User: The target is the Mrr-like N-terminal domain-containing restriction system protein from a Candidatus Bathyarchaeota archaeon, possibly just one domain of it.

Target sequence: MEKRTTKPEYIEPLLNTLKKLGKTEEETLYEQTYKTIKTKLYPSDRAILPNGEPRWRYQMQHMLDGLVESGKIIKKEGKIWVNENQRS

Starting minibinder, 85 residues: NLYPSKEEIHDILGMDHKELLKFIRENLDMFFFIIDKDIKNSPEHSKELRKLKKLLEQFKNGKISKKDEKKLAISVSKPLSRIAQ

The two are predicted to dock like this:
Amino acid sequence: MEKRTTKPEYIEPLLNTLKKLGKTEEETLYEQTYKTIKTKLYPSDRAILPNGEPRWRYQMQHMLDGLVESGKIIKKEGKIWVNENQRS
Amino acid sequence: NLYPSKEEIHDILGMDHKELLKFIRENLDMFFFIIDKDIKNSPEHSKELRKLKKLLEQFKNGKISKKDEKKLAISVSKPLSRIAQ
């Protein structure tokens, strides 16, 4: 079985990147996050899925949706940012 | 239960073409159930879904071209995405 980055491993890079960027657009977040981890990705993470997207991008989107659902990230009117009112 | 959870759908949507075609062959009954249910629930997509069902029947019977196998994998993602919403 080919090694790949697990879904949860995308969470920290996404959060770190969004904190650095501040309020931004979702596409910018994926591109900048990709730049921070691209040298650590496995070949299987780069596979093009049937929907036309690289696996790494789909997995980032999936994890981001979870972070929005949990309230850690706010997504509104095409913008996205960290929810500073969330307490750990 | 033949109907997948949201988590299971996301696992399926994260498969590459080779993984997905293997999964479809191993779970044909589930995919026929999904397509039939989506036809009932989404009449505006029924023409597209009936074409997908025909591709799945050809795949089941071993009478599908490589081009149509790729089309099957691409086409399956649409009803799955609708369900995951």

How does this design sit on the target?

Reply: It uses its first two helices and the loop between them. On the first helix, His10 hydrogen-bonds to target Tyr58 and rests against target His62, Asp11 forms a salt bridge with target Lys7, and Leu13 packs against target Tyr58. The backbone of binder Gly14 hydrogen-bonds to target Arg55, which also pairs with the binder's loop residue Asp16. On the second helix, Glu19 forms salt bridges with target Arg4 and Arg55, while His17 and Leu20 lie against Pro50 in a target loop.

All structures and outcomes here are computed predictions of the interface, not measurements. Each binder mutant is compared with its parent, the best design up to that point.

User: Should Ala84Leu go into the affinity-maturation round?

Reply: It is optional; predicted binding is about the same. Ala84, on the binder's fourth helix, has no steady target contact, and leucine only grazes target Tyr58. Hydrogen bonds appear from binder Glu7 to target His62 and from binder His10 to target Asp65, but bring no clear benefit. The parent stays.

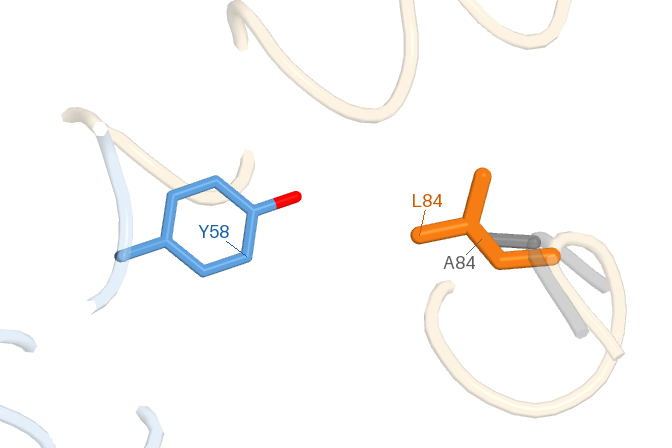
Ala84Leu near target Tyr58, with the old binder laid onto the new pose; in close-ups the old side chain is gray, the new one orange and target residues blue. Each close-up shows one of several predicted models, with close polar atoms joined by dashes; the text follows the consensus of the predictions, so the two can differ.

User: What is the expected affinity change for the Leu20Tyr mutant?

Reply: A large predicted decrease. Leu20 packs against target Pro50, whereas the tyrosine mutant has no reliable placement on the target. A longer, rigid ring with a polar tip may not fit the space that leucine fills.

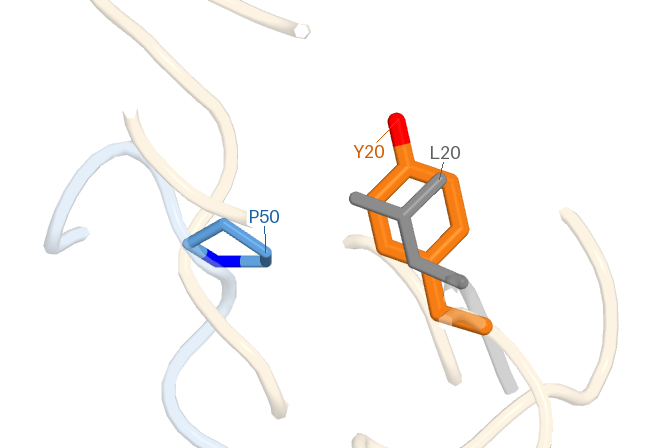
Leu20Tyr beside target Pro50, with the mutant laid onto the parent's pose.

User: Is Asp16Glu tolerated without loss of predicted affinity?

Reply: No, predicted affinity drops. Asp16 forms a salt bridge with target Arg55, and with glutamate the binder's position becomes uncertain. The charge is unchanged, so the extra methylene probably puts the carboxylate at an awkward distance or disturbs the binder's loop.

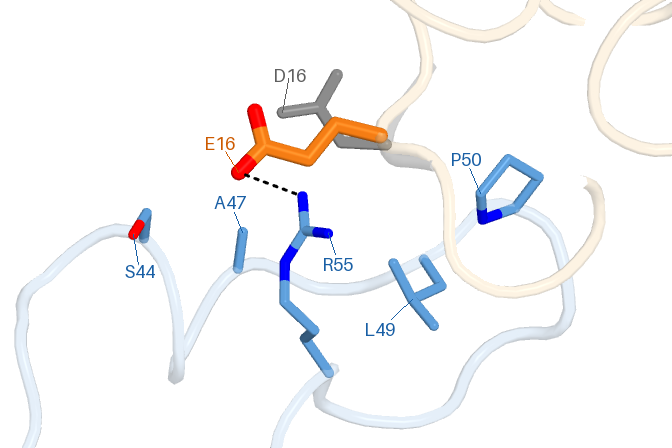
Asp16Glu with target Ser44, Ala47, Leu49, Pro50 and Arg55.

User: Should Leu13Asn be taken forward?

Reply: No; it is predicted to undermine binding severely. Leu13 lays a hydrophobic side chain against target Tyr58, and the mutant finds no convincing pose. Asparagine is not much smaller, but its amide prefers water or hydrogen-bond partners, which likely makes it a poor cover for the ring.

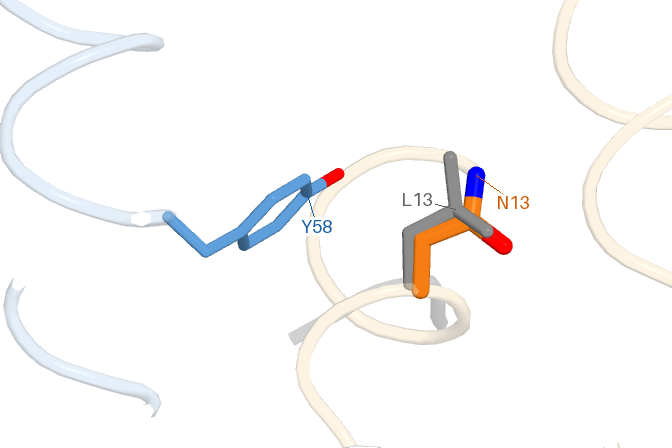
Leu13Asn next to target Tyr58.

User: What affinity change is expected from Asp11Tyr, Leu13Asn and Asp16Val together?

Reply: A large decrease is predicted, with no dependable pose. The mutant removes the acids that pair with target Lys7 and Arg55, along with the leucine against target Tyr58. Leu13Asn is very damaging alone, so the cost of the other two replacements cannot be read from this result.

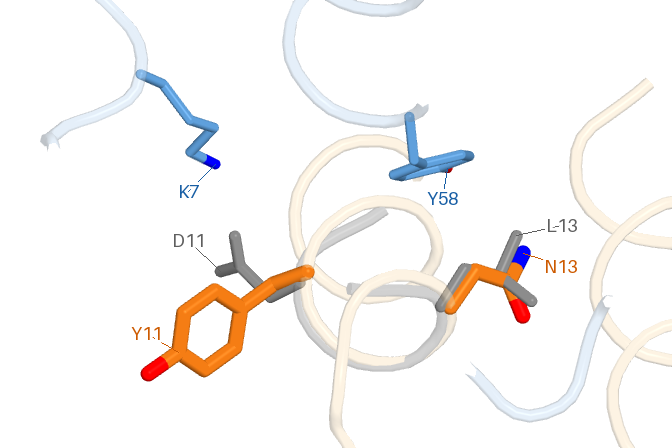
Asp11Tyr and Leu13Asn with target Lys7 and Tyr58, the mutant laid onto the parent's pose.

User: Is the combination of His17Leu, Glu19Asp and Ala73Arg tolerated?

Reply: No, much of the predicted affinity is lost. In the parent, His17 rests on target Pro50, Ala73 on the fourth helix brushes it, and Glu19 reaches target Arg4 and Arg55. The mutant cannot be placed confidently. A shorter acid might fall short of the arginines, and a new arginine might crowd the proline, but no single replacement can be blamed.

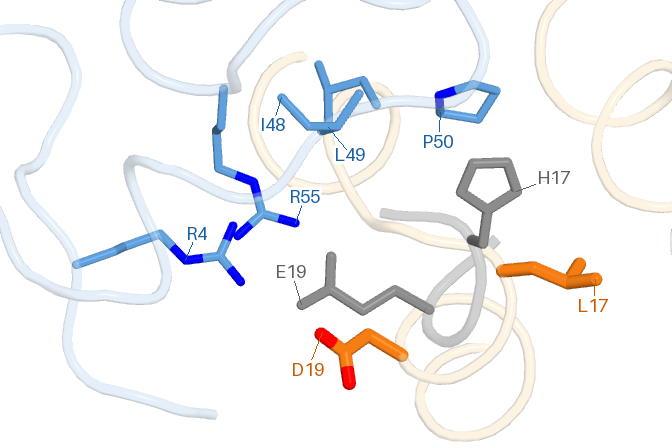
Glu19Asp and His17Leu with target Arg4, Ile48, Leu49, Pro50 and Arg55.

User: Should Ala73Ile go into the maturation round?

Reply: No; it seems to weaken predicted binding. Ala73 only just reaches target Pro50, and with isoleucine the pose becomes unreliable. Isoleucine may be more than this gap can hold.

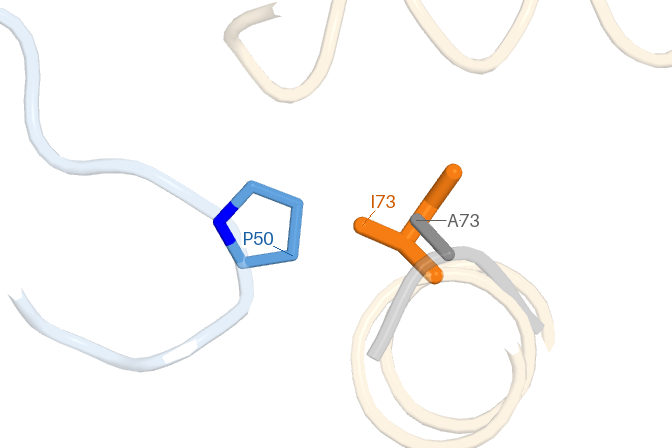
Ala73Ile beside target Pro50.

User: What is the expected affinity change for Met15Ile?

Reply: A large predicted decrease, with no well-defined pose. Met15, in the binder's loop, makes only glancing contact with target Leu49, Pro50 and Arg55, which hardly explains such a loss. Isoleucine branches close to the backbone and may distort the loop that positions binder Gly14 and Asp16.

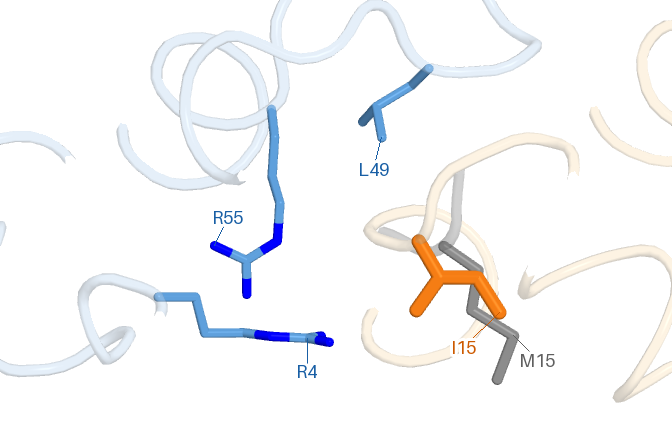
Met15Ile with target Arg4, Leu49 and Arg55.

User: Is Gly14Phe tolerated?

Reply: No, predicted affinity falls sharply. Gly14 ends the first helix close enough for its backbone to hydrogen-bond to target Arg55. The mutant has no trustworthy pose, plausibly because a bulky ring prevents that close approach.

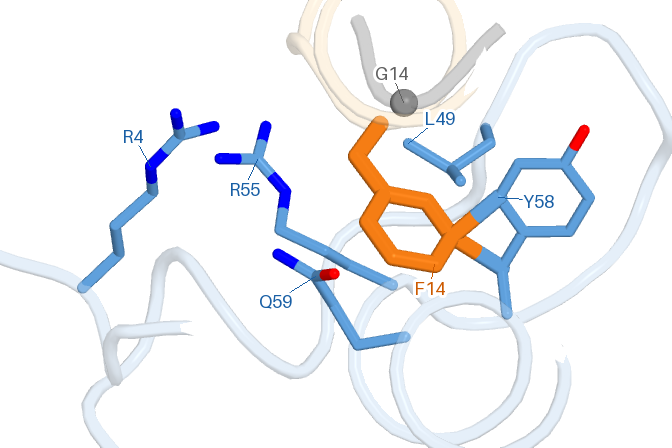
Gly14Phe with target Arg4, Leu49, Arg55, Tyr58 and Gln59.

User: Should His10Tyr be taken forward?

Reply: No; it is predicted to weaken binding. His10 both hydrogen-bonds to target Tyr58 and packs against target His62, while the mutant's placement is uncertain. Tyrosine keeps a ring but carries its polar group farther out, so it probably cannot do both jobs.

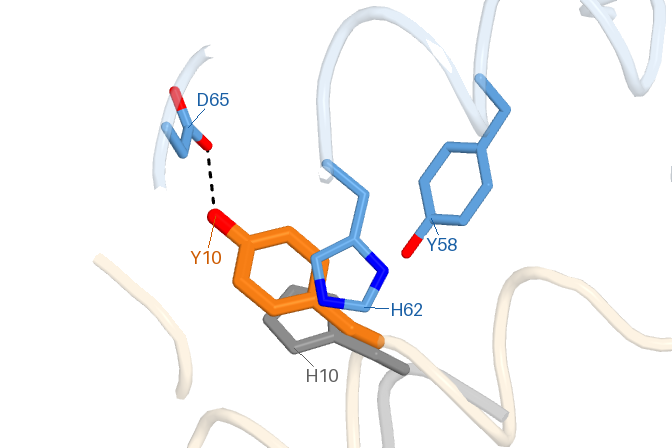
His10Tyr with target Tyr58, His62 and Asp65.

User: What affinity change is expected for Leu13Glu?

Reply: A large decrease in the prediction. The leucine's packing against target Tyr58 gives way to no settled pose. Burying a charge is costly, and together with the asparagine result this suggests that the position needs a nonpolar side chain.

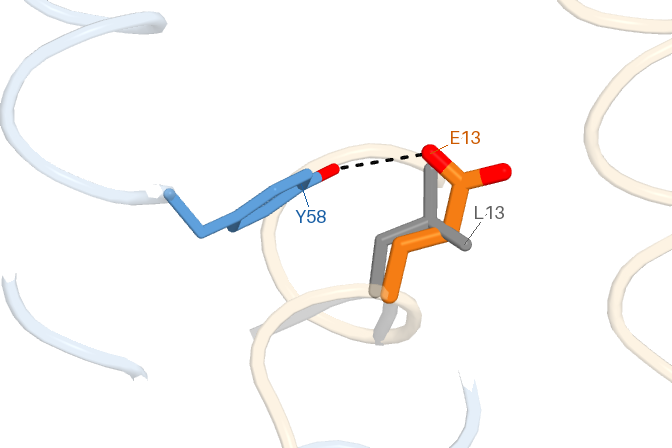
Leu13Glu next to target Tyr58.

User: Is Glu7Lys tolerated without loss of predicted affinity?

Reply: No, predicted affinity is lower. Neither side chain holds a steady target contact from this spot on the first helix, so contacts do not explain it. One possibility is that reversing the charge is unfavorable near a positive surface that includes target Lys7.

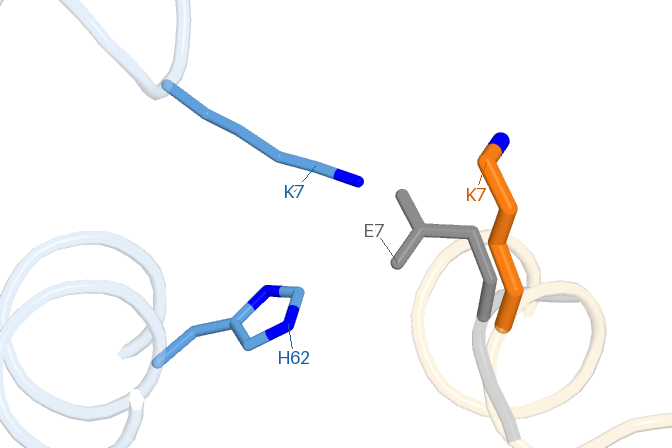
Glu7Lys with target Lys7 and His62.

User: Should His17Phe go into the maturation round?

Reply: Yes; it seems to boost predicted binding. Phenylalanine packs against target Pro50 as histidine does, and binder Ser77 gains contact with target Asn51. Proline rings sit well on aromatic faces, and the less polar phenylalanine is probably the better partner. This mutant becomes the parent.

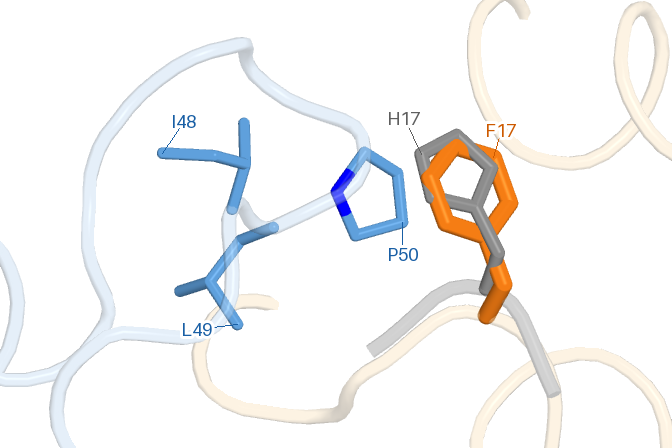
His17Phe with target Ile48, Leu49 and Pro50.

User: What is the expected affinity change for Gly14Met, Phe17Tyr and Ile74Leu combined?

Reply: A large predicted decrease. In the parent, the Gly14 backbone bonds to target Arg55, Phe17 lies on target Pro50, and Ile74 on the fourth helix skims that proline. The mutant has no credible pose. Methionine may crowd position 14, as phenylalanine seems to, but the three effects cannot be separated.

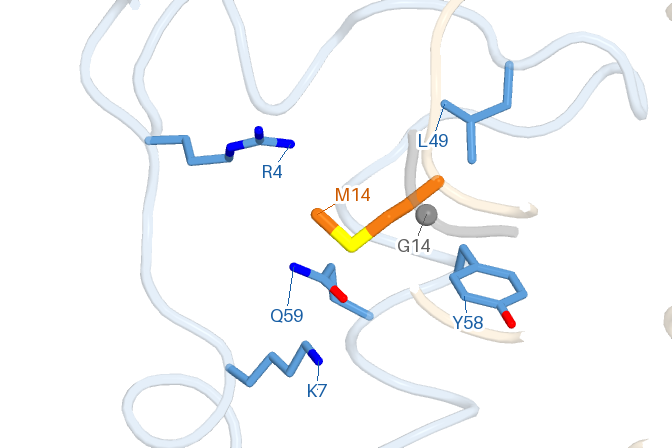
Gly14Met with target Arg4, Lys7, Leu49, Tyr58 and Gln59.

User: Is Gly14Ser tolerated?

Reply: Yes, and predicted affinity even improves. Serine keeps the backbone hydrogen bond to target Arg55 and adds packing against target Tyr58. Binder Ile74 now settles against target Pro50, while binder Ser77 loses its contact with target Asn51. There seems to be room at position 14 for a small side chain, though not a bulky one. This is the new parent, carrying Phe17 and Ser14.

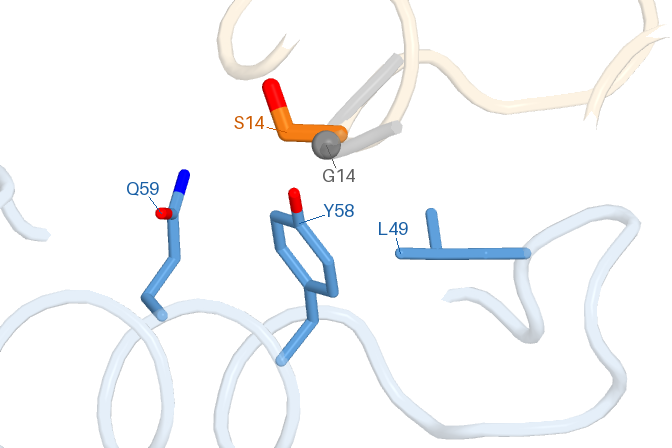
Gly14Ser with target Leu49, Tyr58 and Gln59.

User: Should Phe33Val, Pro79Ala and Ser81Thr be taken forward together?

Reply: Yes; the set is predicted to strengthen binding. Position 33 is on the second helix and the others are on the fourth. None touches the target steadily before or after, so contacts do not explain the gain. Replacing a proline could steady the fourth helix, but no one replacement can be credited. All three join the parent.

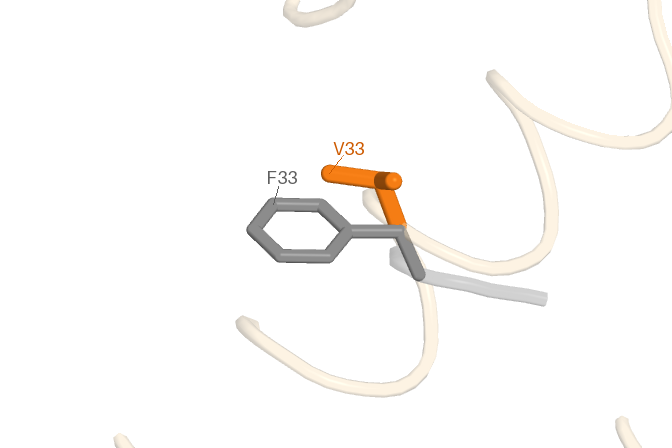
Phe33Val, with no target residue close enough to be drawn.

User: What is the expected affinity change for Ala73Val?

Reply: None to speak of in the prediction. Valine packs against target Pro50, which alanine only brushes, and binder Glu7 gains a hydrogen bond to target His62. Valine may fit where the larger isoleucine struggles, although their parents differ. The added contacts bring no clear advantage, so Ala73 stays.

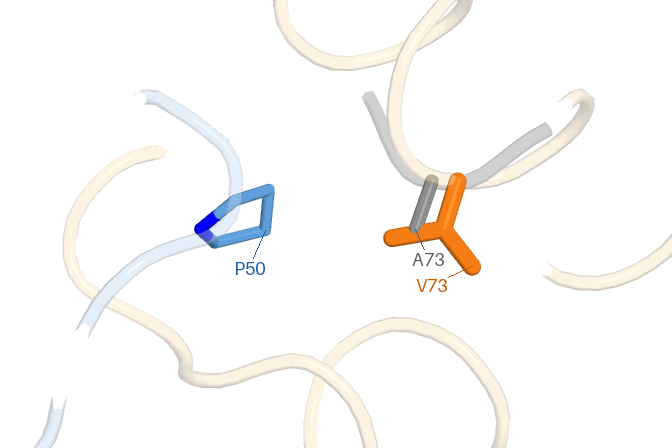
Ala73Val beside target Pro50.

User: Which design is best overall?

Reply: The one carrying Gly14Ser, His17Phe, Phe33Val, Pro79Ala and Ser81Thr. It is predicted to bind far better than the starting design, with a confidently modelled interface.

Final sequence: NLYPSKEEIHDILSMDFKELLKFIRENLDMFFVIIDKDIKNSPEHSKELRKLKKLLEQFKNGKISKKDEKKLAISVSKALTRIAQ

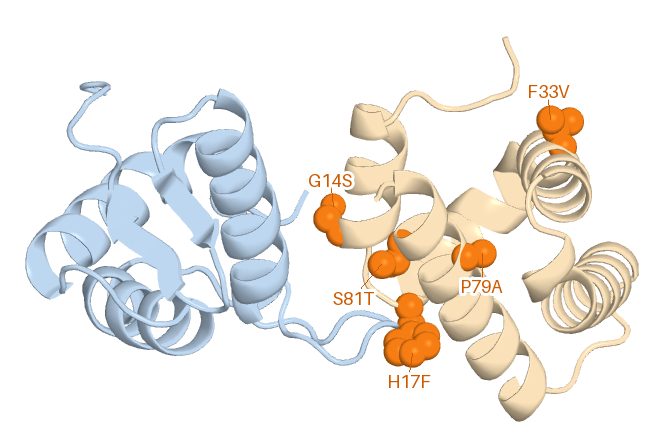
The whole final complex, with the target pale blue, the binder pale orange and side chains that differ from the start as orange spheres.

User: What does this target want from a binder?

Reply: The predictions favor acids facing its positive residues. In the final design, binder Glu7 and Asp11 pair with target Lys7, Asp16 with target Arg55, and Glu19 with target Arg4 and Arg55. Length matters as well as charge, since position 16 does better with aspartate than glutamate.

Around target Tyr58, they favor histidine at binder position 10 for hydrogen bonding, hydrophobic leucine at 13, and a small serine at 14 whose backbone still reaches target Arg55. Against target Pro50, they favor phenylalanine at binder position 17, supported by Ile74, with alanine or valine at 73. Met15 and Leu20 are best kept, though neither is a main contact in the final design.

They disfavor polar or charged side chains at 13, bulk at 14, lysine at 7, tyrosine at 10 or 20, and isoleucine at 15 or 73. Extra contacts alone do not ensure better predicted binding, and replacements that make no steady target contact can still help.